The target is a GNAT-family N-acetylglutamate synthase from Bacillales.

Target sequence: MLHIVKAKLDDLQWINSQYEKADFVPSHLDNEEIGIAYFNGQKAGLGRLVKVDENTFEMGGIYTLEDYRGKKIADSIVAFLIKEARKLQIQNVYCIPFEHLKPFYSKHGFQEVVDLAAVPKLVIDKYNWCLEQYDIKTLLMKL

Starting minibinder sequence: MSRLEEKVLTGEFGSDFDILQTFFLKRQIRILLREKGMTEQEAFDYLVRDLRSAGLPVDIHTREYIMYLIRKIAKE

Structure prediction before any mutation:
Amino acid sequence: MLHIVKAKLDDLQWINSQYEKADFVPSHLDNEEIGIAYFNGQKAGLGRLVKVDENTFEMGGIYTLEDYRGKKIADSIVAFLIKEARKLQIQNVYCIPFEHLKPFYSKHGFQEVVDLAAVPKLVIDKYNWCLEQYDIKTLLMKL
Amino acid sequence: MSRLEEKVLTGEFGSDFDILQTFFLKRQIRILLREKGMTEQEAFDYLVRDLRSAGLPVDIHTREYIMYLIRKIAKE
Repeated sequence: MLHIVKAKLDDLQWINSQYEKADFVPSHLDNEEIGIAYFNGQKAGLGRLVKVDENTFEMGGIYTLEDYRGKKIADSIVAFLIKEARKLQIQNVYCIPFEHLKPFYSKHGFQEVVDLAAVPKLVIDKYNWCLEQYDIKTLLMKL
Repeated sequence: MSRLEEKVLTGEFGSDFDILQTFFLKRQIRILLREKGMTEQEAFDYLVRDLRSAGLPVDIHTREYIMYLIRKIAKE
């Protein structure tokens, strides 16, 4: 049985133990909405919406624990975070995925951004920085 | 295949910025401490300045993370 719950402060130590293993920046839960997946009563994955500004969040930190891969847990986490964004009336949700993840995010309604001039400065600066650091291509996608 | 490329291909659905930032910081910290002989505070100040010059936000949480990585790598 798979279900996703909204993280509470008591979850933070576990969250950051997983994010450290996955090389994600730690959370402090301030300005973030985090979903935690439980599979058969066990914590199996997590993901987050990170506030960029009053109208804009970035989706990221999607991680499935190694023993729980291949069960579409990441899909359930993304669906939960989209639902949370709608509840919070968040107007803009971006992600900056590696190129090979385009099909995964596309099936959840993200589309590659066409008009870069409309993107908030902080989001565009992060996207450009990613492109400059390594040969691995990242995309800018919007829900 | 580099260690970063392997992580990217085997990791599940992570934020690309976080992974790239962490690998960048870890690589630069090793250079600054071991090859250039900087103190921990010098390496911290350098990295904060470098990220800000690239237009990235370097808020209190990012600064804490940079110092955490510096201290962790200094113990290797």

Every structure and outcome here reflects how a prediction model sees the interface, and none is a laboratory measurement.

## Round 1: L4F and L20I

The binder's L4, in helix 1, touches target Y134 and I136, while L20, in helix 2, meets target F98, C130 and Y134. What happens when L4F and L20I reshape both leucines?

Result: The modelled interaction gets much weaker, and the binder has no reliable placement. The larger ring or the shifted branch may disturb the fit around target Y134.

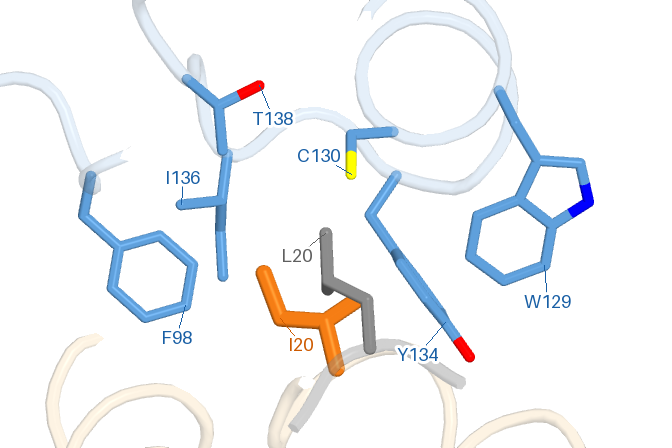
L20I laid onto the earlier pose near target F98, C130 and Y134, with the old side chain gray, the new one orange and target residues blue. Only one of the repeated predictions is pictured each time, with dashes for its possible hydrogen bonds; the text counts only contacts that most of the models share.

## Round 2: F13M and D16I

Binder loop residue F13 sits among target I62, A74, L101 and F104. In helix 2, D16 contacts target I96, P97, F98 and T138, hydrogen-bonding to the backbone there. How do F13M and D16I fare?

Result: The pair is predicted to weaken binding greatly. No dependable pose emerges, so the loss of an aromatic ring and the arrival of a branched side chain beside the target backbone are only possible causes.

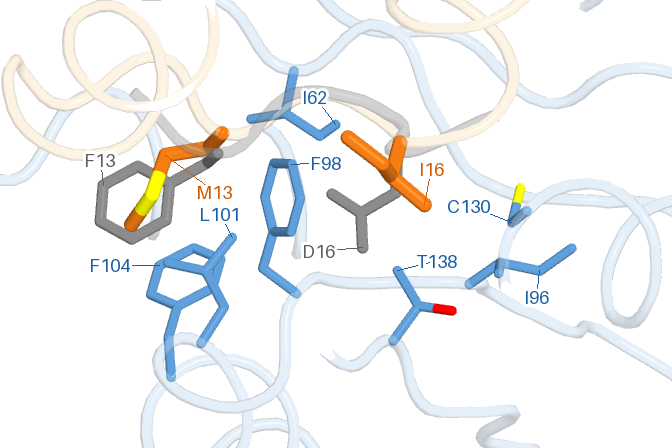
F13M and D16I beside target I62, I96, F98 and F104.

## Round 3: F13L and D16Y

The incumbent, the best design so far, still has F13 near target I62 and F104, and D16 along target I96 to F98. What about F13L with D16Y?

Result: By the model, this variant is far less likely to bind, and its position is uncertain. Leucine may fill the ring's space poorly, or tyrosine may be too large for position 16.

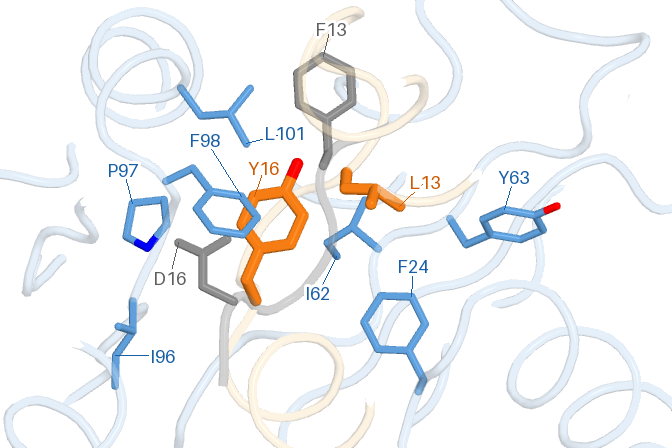
F13L and D16Y with target I62, Y63, I96 and F98.

## Round 4: F24L and R27W

Farther along helix 2, binder F24 rests against target W129 and hydrogen-bonds through its backbone to target Y134, which binder R27 only grazes. What comes of moving the aromatic bulk with F24L and R27W?

Result: A large drop in affinity is expected. The model cannot settle on a pose, leaving it unclear whether removing one ring or adding the other matters more.

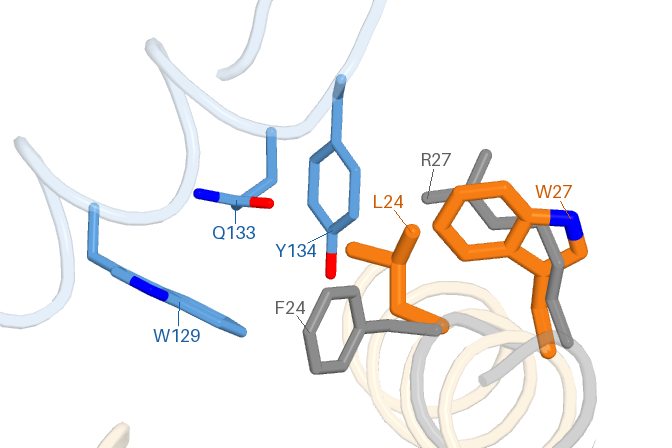
F24L and R27W near target W129, Q133 and Y134.

## Round 5: H61S and E64P

In helix 4, binder H61 hydrogen-bonds to target H28 and D30, and binder E64 brushes that same histidine. How does the interface respond to H61S and E64P?

Result: The modelled interaction becomes far weaker, with no trustworthy pose. Serine probably lacks the reach for those bonds, and proline, having no backbone NH, may distort the helix.

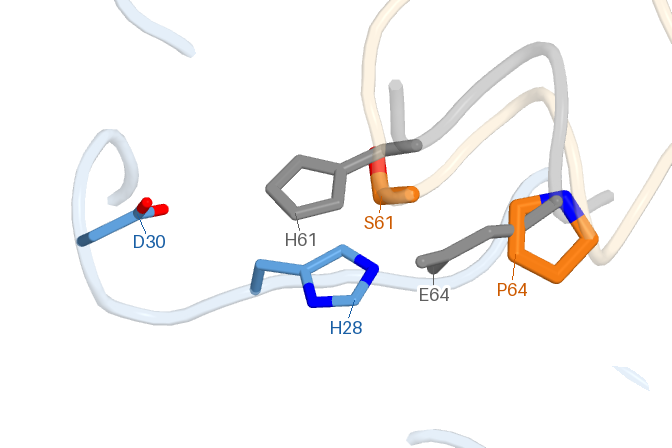
H61S and E64P opposite target H28 and D30.

## Round 6: V8M and F17W

Binder V8, in helix 1, contacts target F98 and I136. F17, in helix 2, lies against target K126, W129 and C130. What do the larger side chains of V8M and F17W do?

Result: They are predicted to weaken binding. Crowding at either site is plausible, although the placement is too uncertain to show it.

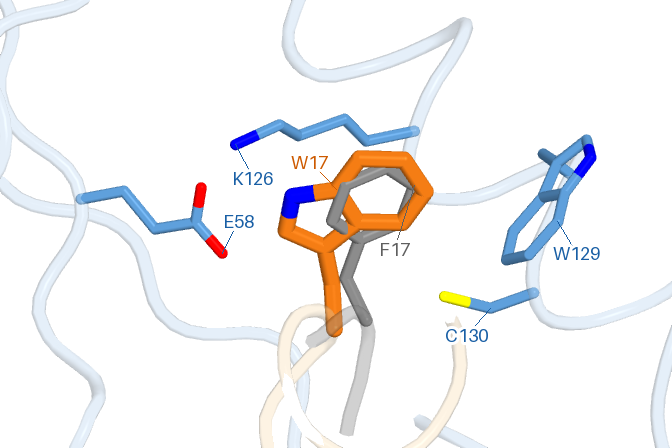
F17W among target E58, K126, W129 and C130.

## Round 7: R27K and Y68F

Binder R27 skims target Y134, while Y68, in helix 4, touches and hydrogen-bonds to target E20. How do the conservative edits R27K and Y68F compare with the incumbent?

Result: The variant is much less likely to bind, by the model, and has no clear pose. Phenylalanine lacks the hydroxyl that can bond to target E20, a possible cause, though R27K may contribute too.

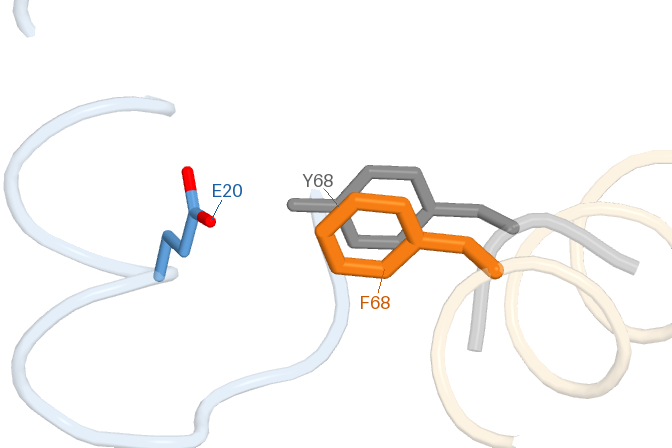
Y68F next to target E20.

## Round 8: G14P and Q21M

Binder loop residue G14 shares a backbone hydrogen bond with target I62, and Q21, in helix 2, touches target W129. What follows from G14P and Q21M?

Result: The modelled interaction gets stronger, and both edits enter the incumbent. P14 nestles against target I62 and F104, while M21 reaches target V25 as well as W129. Binder F13 shifts toward target Y63, leaving I62, A74 and L101. The new nonpolar contacts may outweigh the lost hydrogen bond, but neither edit can be credited alone.

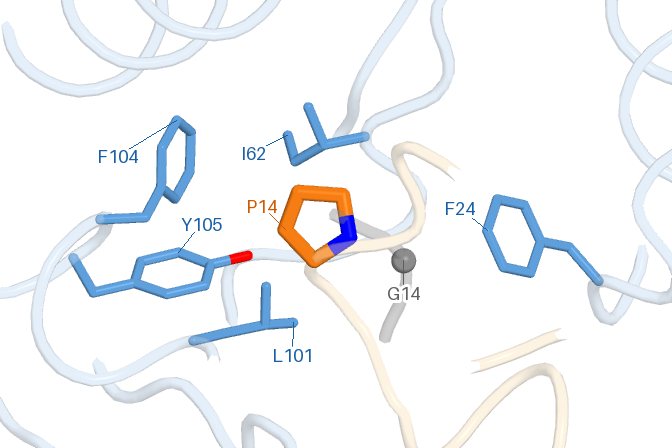
G14P near target I62, L101 and F104.

## Round 9: F24V and L51I

Binder F24 now contacts target W129 and Q133 and keeps its backbone bond to Y134. From helix 3, binder L51 also meets target W129. What is the effect of F24V and L51I?

Result: These edits are expected to reduce affinity. V24 touches target W129, Q133 and Y134 without the hydrogen bond, and I51 has no consistent partner. Poorer coverage of target W129 may outweigh contacts gained elsewhere.

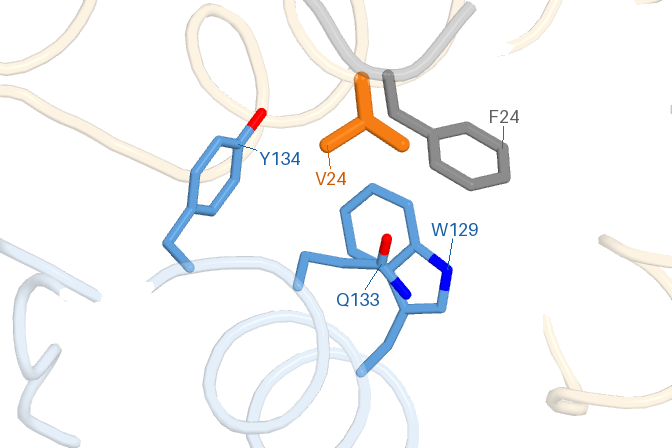
F24V alongside target W129, Q133 and Y134.

## Round 10: F13H

With proline next door, the binder's F13 lies against target F24 and Y63. What does the smaller, more polar ring of F13H change?

Result: Binding is predicted to strengthen, so F13H is carried forward. H13 contacts target I62, L101 and F104, much as phenylalanine did at the start, although binder L20 loses a backbone bond to target Y134. Histidine may fit this patch more easily in the proline-containing loop.

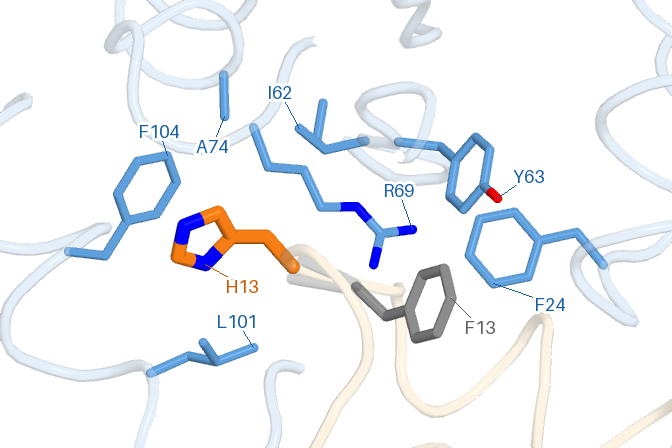
F13H with target F24, I62, Y63, L101 and F104.

## Round 11: H13F and M21A

The incumbent's H13 meets target I62, L101 and F104, and its M21 spans target V25 and W129. What if H13F restores the earlier ring while M21A shortens the methionine?

Result: The model finds binding far less likely and offers no reliable pose. H13F alone would recreate the round 8 design, which has a defined pose, so M21A appears to add a cost of its own. Alanine is probably too short to bridge target V25 and W129.

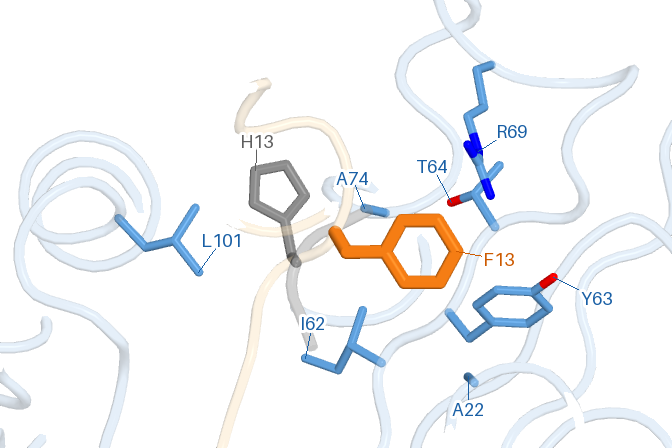
H13F near target I62, Y63, A74 and L101.

## Round 12: Y65R

In helix 4, binder Y65 rests on V25 and P26 of a target loop. How does Y65R play out?

Result: This edit is expected to reduce affinity sharply, and the binder's placement becomes uncertain. A flexible, charged arginine probably covers this nonpolar surface less well than the tyrosine ring.

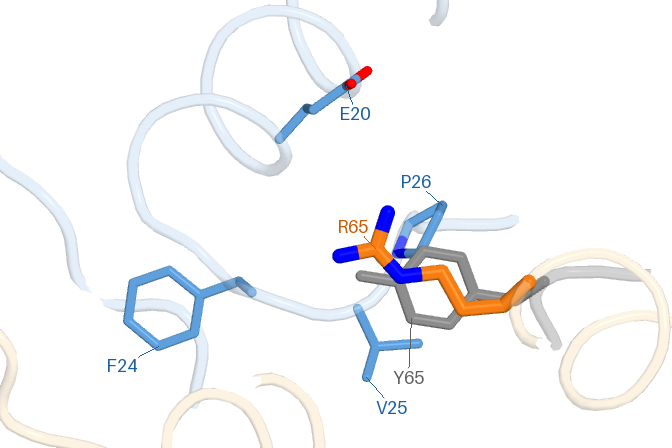
Y65R beside target E20, V25 and P26.

## Round 13: I19F

Binder I19, in helix 2, touches the rings of target F24 and F98. What happens when I19F adds another ring?

Result: The modelled interaction gets weaker. F19 keeps both partners and adds target D23, but nearby contacts rearrange: binder K7 no longer rests against that aspartate, nor binder D16 against target I96. The extra bulk may nudge the binder out of its previous fit.

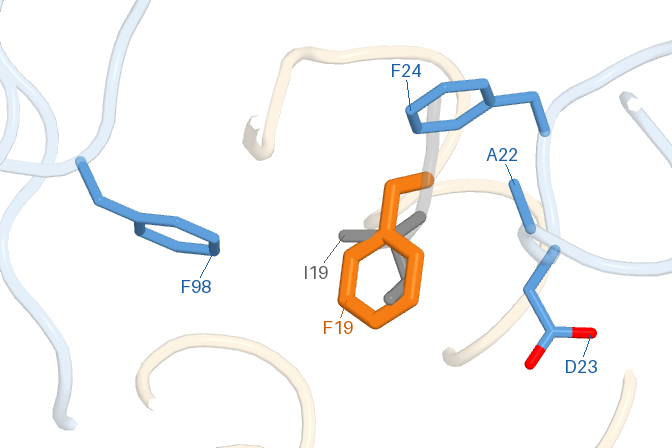
I19F among target D23, F24 and F98.

## Round 14: F17Y and Y65R

Binder F17 contacts target K126, W129 and C130, while binder Y65 covers target V25 and P26. What do F17Y and Y65R do together?

Result: They are predicted to weaken binding substantially. Y17 keeps the same partners, and R65 forms a salt bridge with target E20, retaining P26 but losing V25. Binder I19, M21 and L51 also lose nonpolar contacts, which the salt bridge apparently cannot offset. Since Y65R is costly alone, the share due to F17Y is unclear.

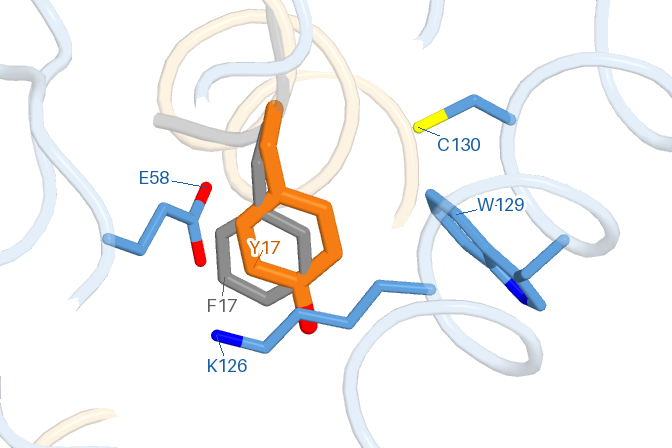
F17Y with target E58, K126, W129 and C130.

## Round 15: F17Q and L56Y

Binder F17 and loop residue L56 both lean on target K126 and W129, with F17 also reaching target C130. How does this patch take F17Q and L56Y?

Result: The variant is far less likely to bind, by the model, and no pose is dependable. Glutamine may give up useful aromatic packing, or tyrosine may crowd the leucine's site.

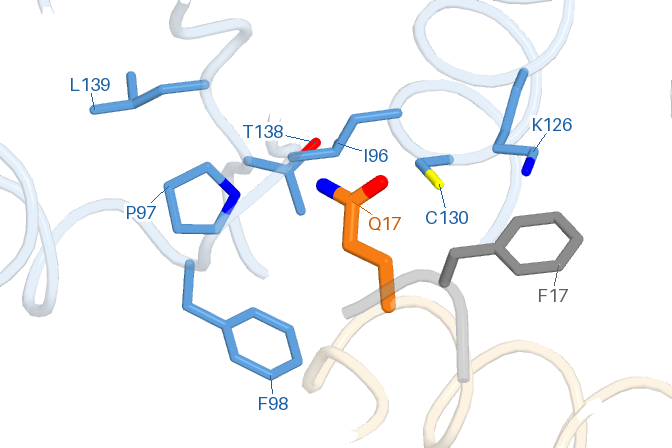
F17Q laid onto the earlier pose, near target F98, K126 and C130.

## Round 16: F17Y and Y65W

The incumbent still has F17 against target K126, W129 and C130, and Y65 against target V25 and P26. What if both stay aromatic, through F17Y and Y65W?

Result: Expected affinity falls steeply. Both new rings keep their predecessors' partners, so their own contacts do not explain the drop. Binder M21 loses target V25 and binder L51 loses target W129, as in round 14, hinting that the shared F17Y disturbs nearby packing.

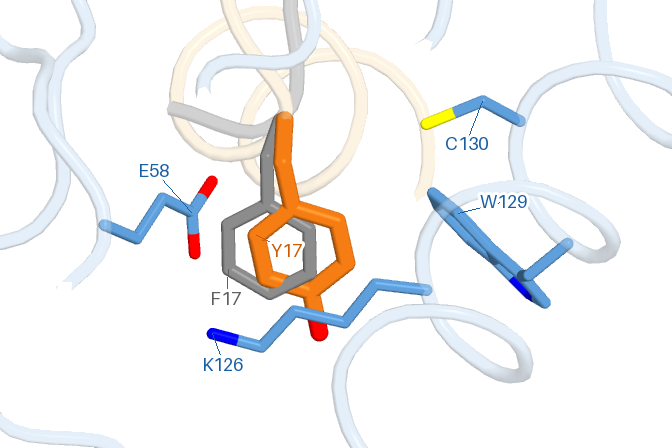
F17Y beside target K126, W129 and C130.

## Round 17: E12D

Binder loop residue E12 lies against target R69 and forms a salt bridge with it. What comes of E12D, which keeps the charge on a shorter side chain?

Result: The modelled interaction gets much weaker. D12 scarcely reaches target R69, the salt bridge disappears, and contacts at binder S15 and D16 shift. Glutamate's extra methylene probably lets the charges meet without pulling the loop out of place.

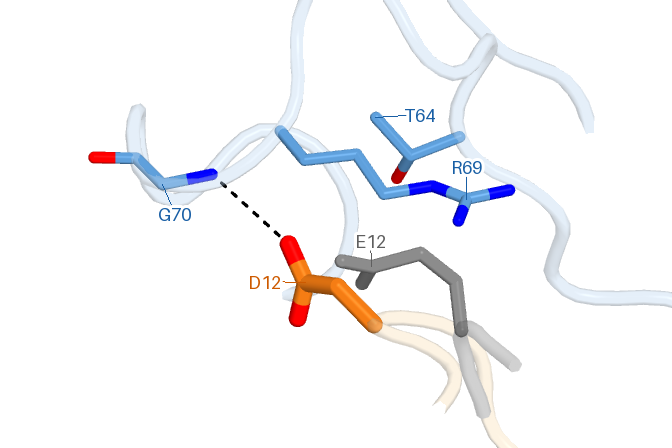
E12D near target T64, R69 and G70.

## Round 18: D16G and L20I

Binder D16 touches target I96, P97 and F98 and hydrogen-bonds to T138. Binder L20 meets target F98, C130 and Y134. Where do D16G and L20I lead?

Result: The pair is expected to enhance affinity and joins the incumbent. G16 makes a backbone hydrogen bond with target I96, while I20 keeps leucine's partners and adds target W129 and Q133. Removing the aspartate side chain may let helix 2 settle closer. L20I also features in the round 1 loss, so its effect may depend on context, or its companion edits may drive both outcomes.

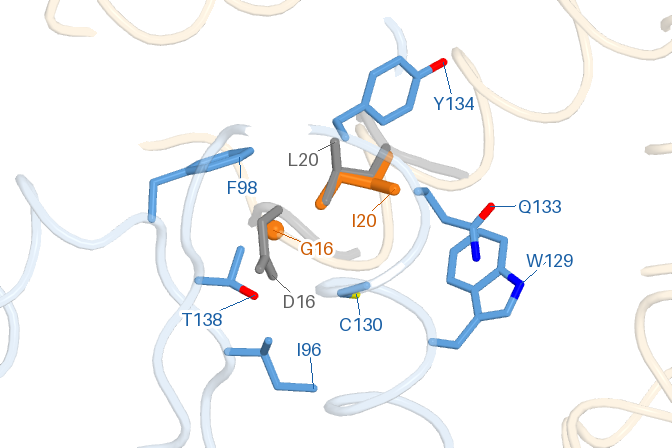
D16G and L20I with target I96, F98, W129 and Y134.

## Round 19: G11L and F24W

Binder loop residue G11 has no lasting contact with the target. Binder F24 touches target W129 and Q133, with a backbone bond to Y134. What do G11L and F24W bring?

Result: By the model, the design is more likely to bind, and both edits are kept. L11 reaches target F24 and Y63. W24 retains the old contacts and adds a hydrogen bond to target Q133, plausibly through its indole NH. Either gain may offset losses elsewhere, including the bond between binder G16 and target I96.

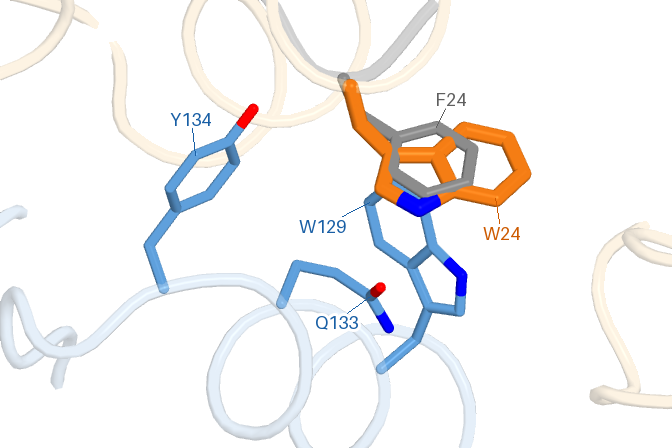
F24W next to target W129, Q133 and Y134.

## What this target wants

The best design overall carries G11L, F13H, G14P, D16G, L20I, Q21M and F24W, and is predicted to bind far more strongly than the starting design.

Final sequence: MSRLEEKVLTLEHPSGFDIIMTFWLKRQIRILLREKGMTEQEAFDYLVRDLRSAGLPVDIHTREYIMYLIRKIAKE

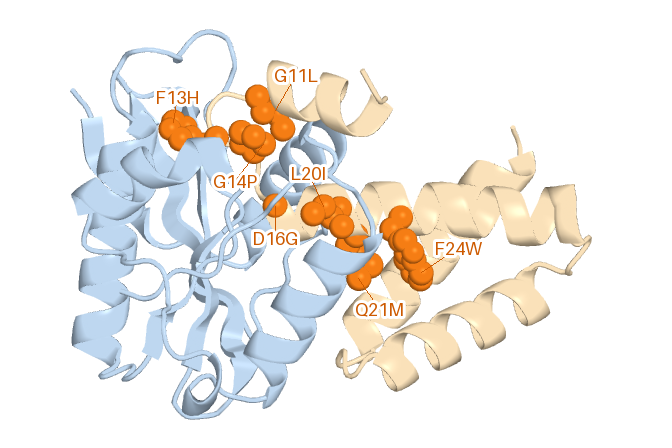
The whole final complex, with the target pale blue, the binder pale orange and side chains that differ from the start as orange spheres.

The predictions favor a closely fitted nonpolar face on binder helix 2. F17, I20, M21 and W24 gather around target W129, supported by binder L51 and L56, while binder I19 meets target F24 and F98. Position 21 seems to need length, and position 16 does best in a variant with glycine.

In the preceding binder loop, the favored combination is a nonpolar L11, a glutamate at 12 long enough to reach target R69, and the compact rings of H13 and P14 against the hydrophobic patch around target L101 and F104.

Polar contacts complete the modelled interface. Binder D18 pairs with target R48, binder K7 and K26 with target D23, and binder K72 with target E20, although no round tests these salt bridges. On helix 4, the predictions favor keeping Y65 over target V25 and P26, along with the hydrogen-bonding side chains of binder H61 and Y68.

The clearest things to avoid, each tested alone, are aspartate at binder position 12, phenylalanine at 19 and arginine at 65. With less certainty, because the edits come in pairs, the predictions also discourage replacing F17, adding bulk at 16, shrinking the side chain at 24 and putting proline in helix 4.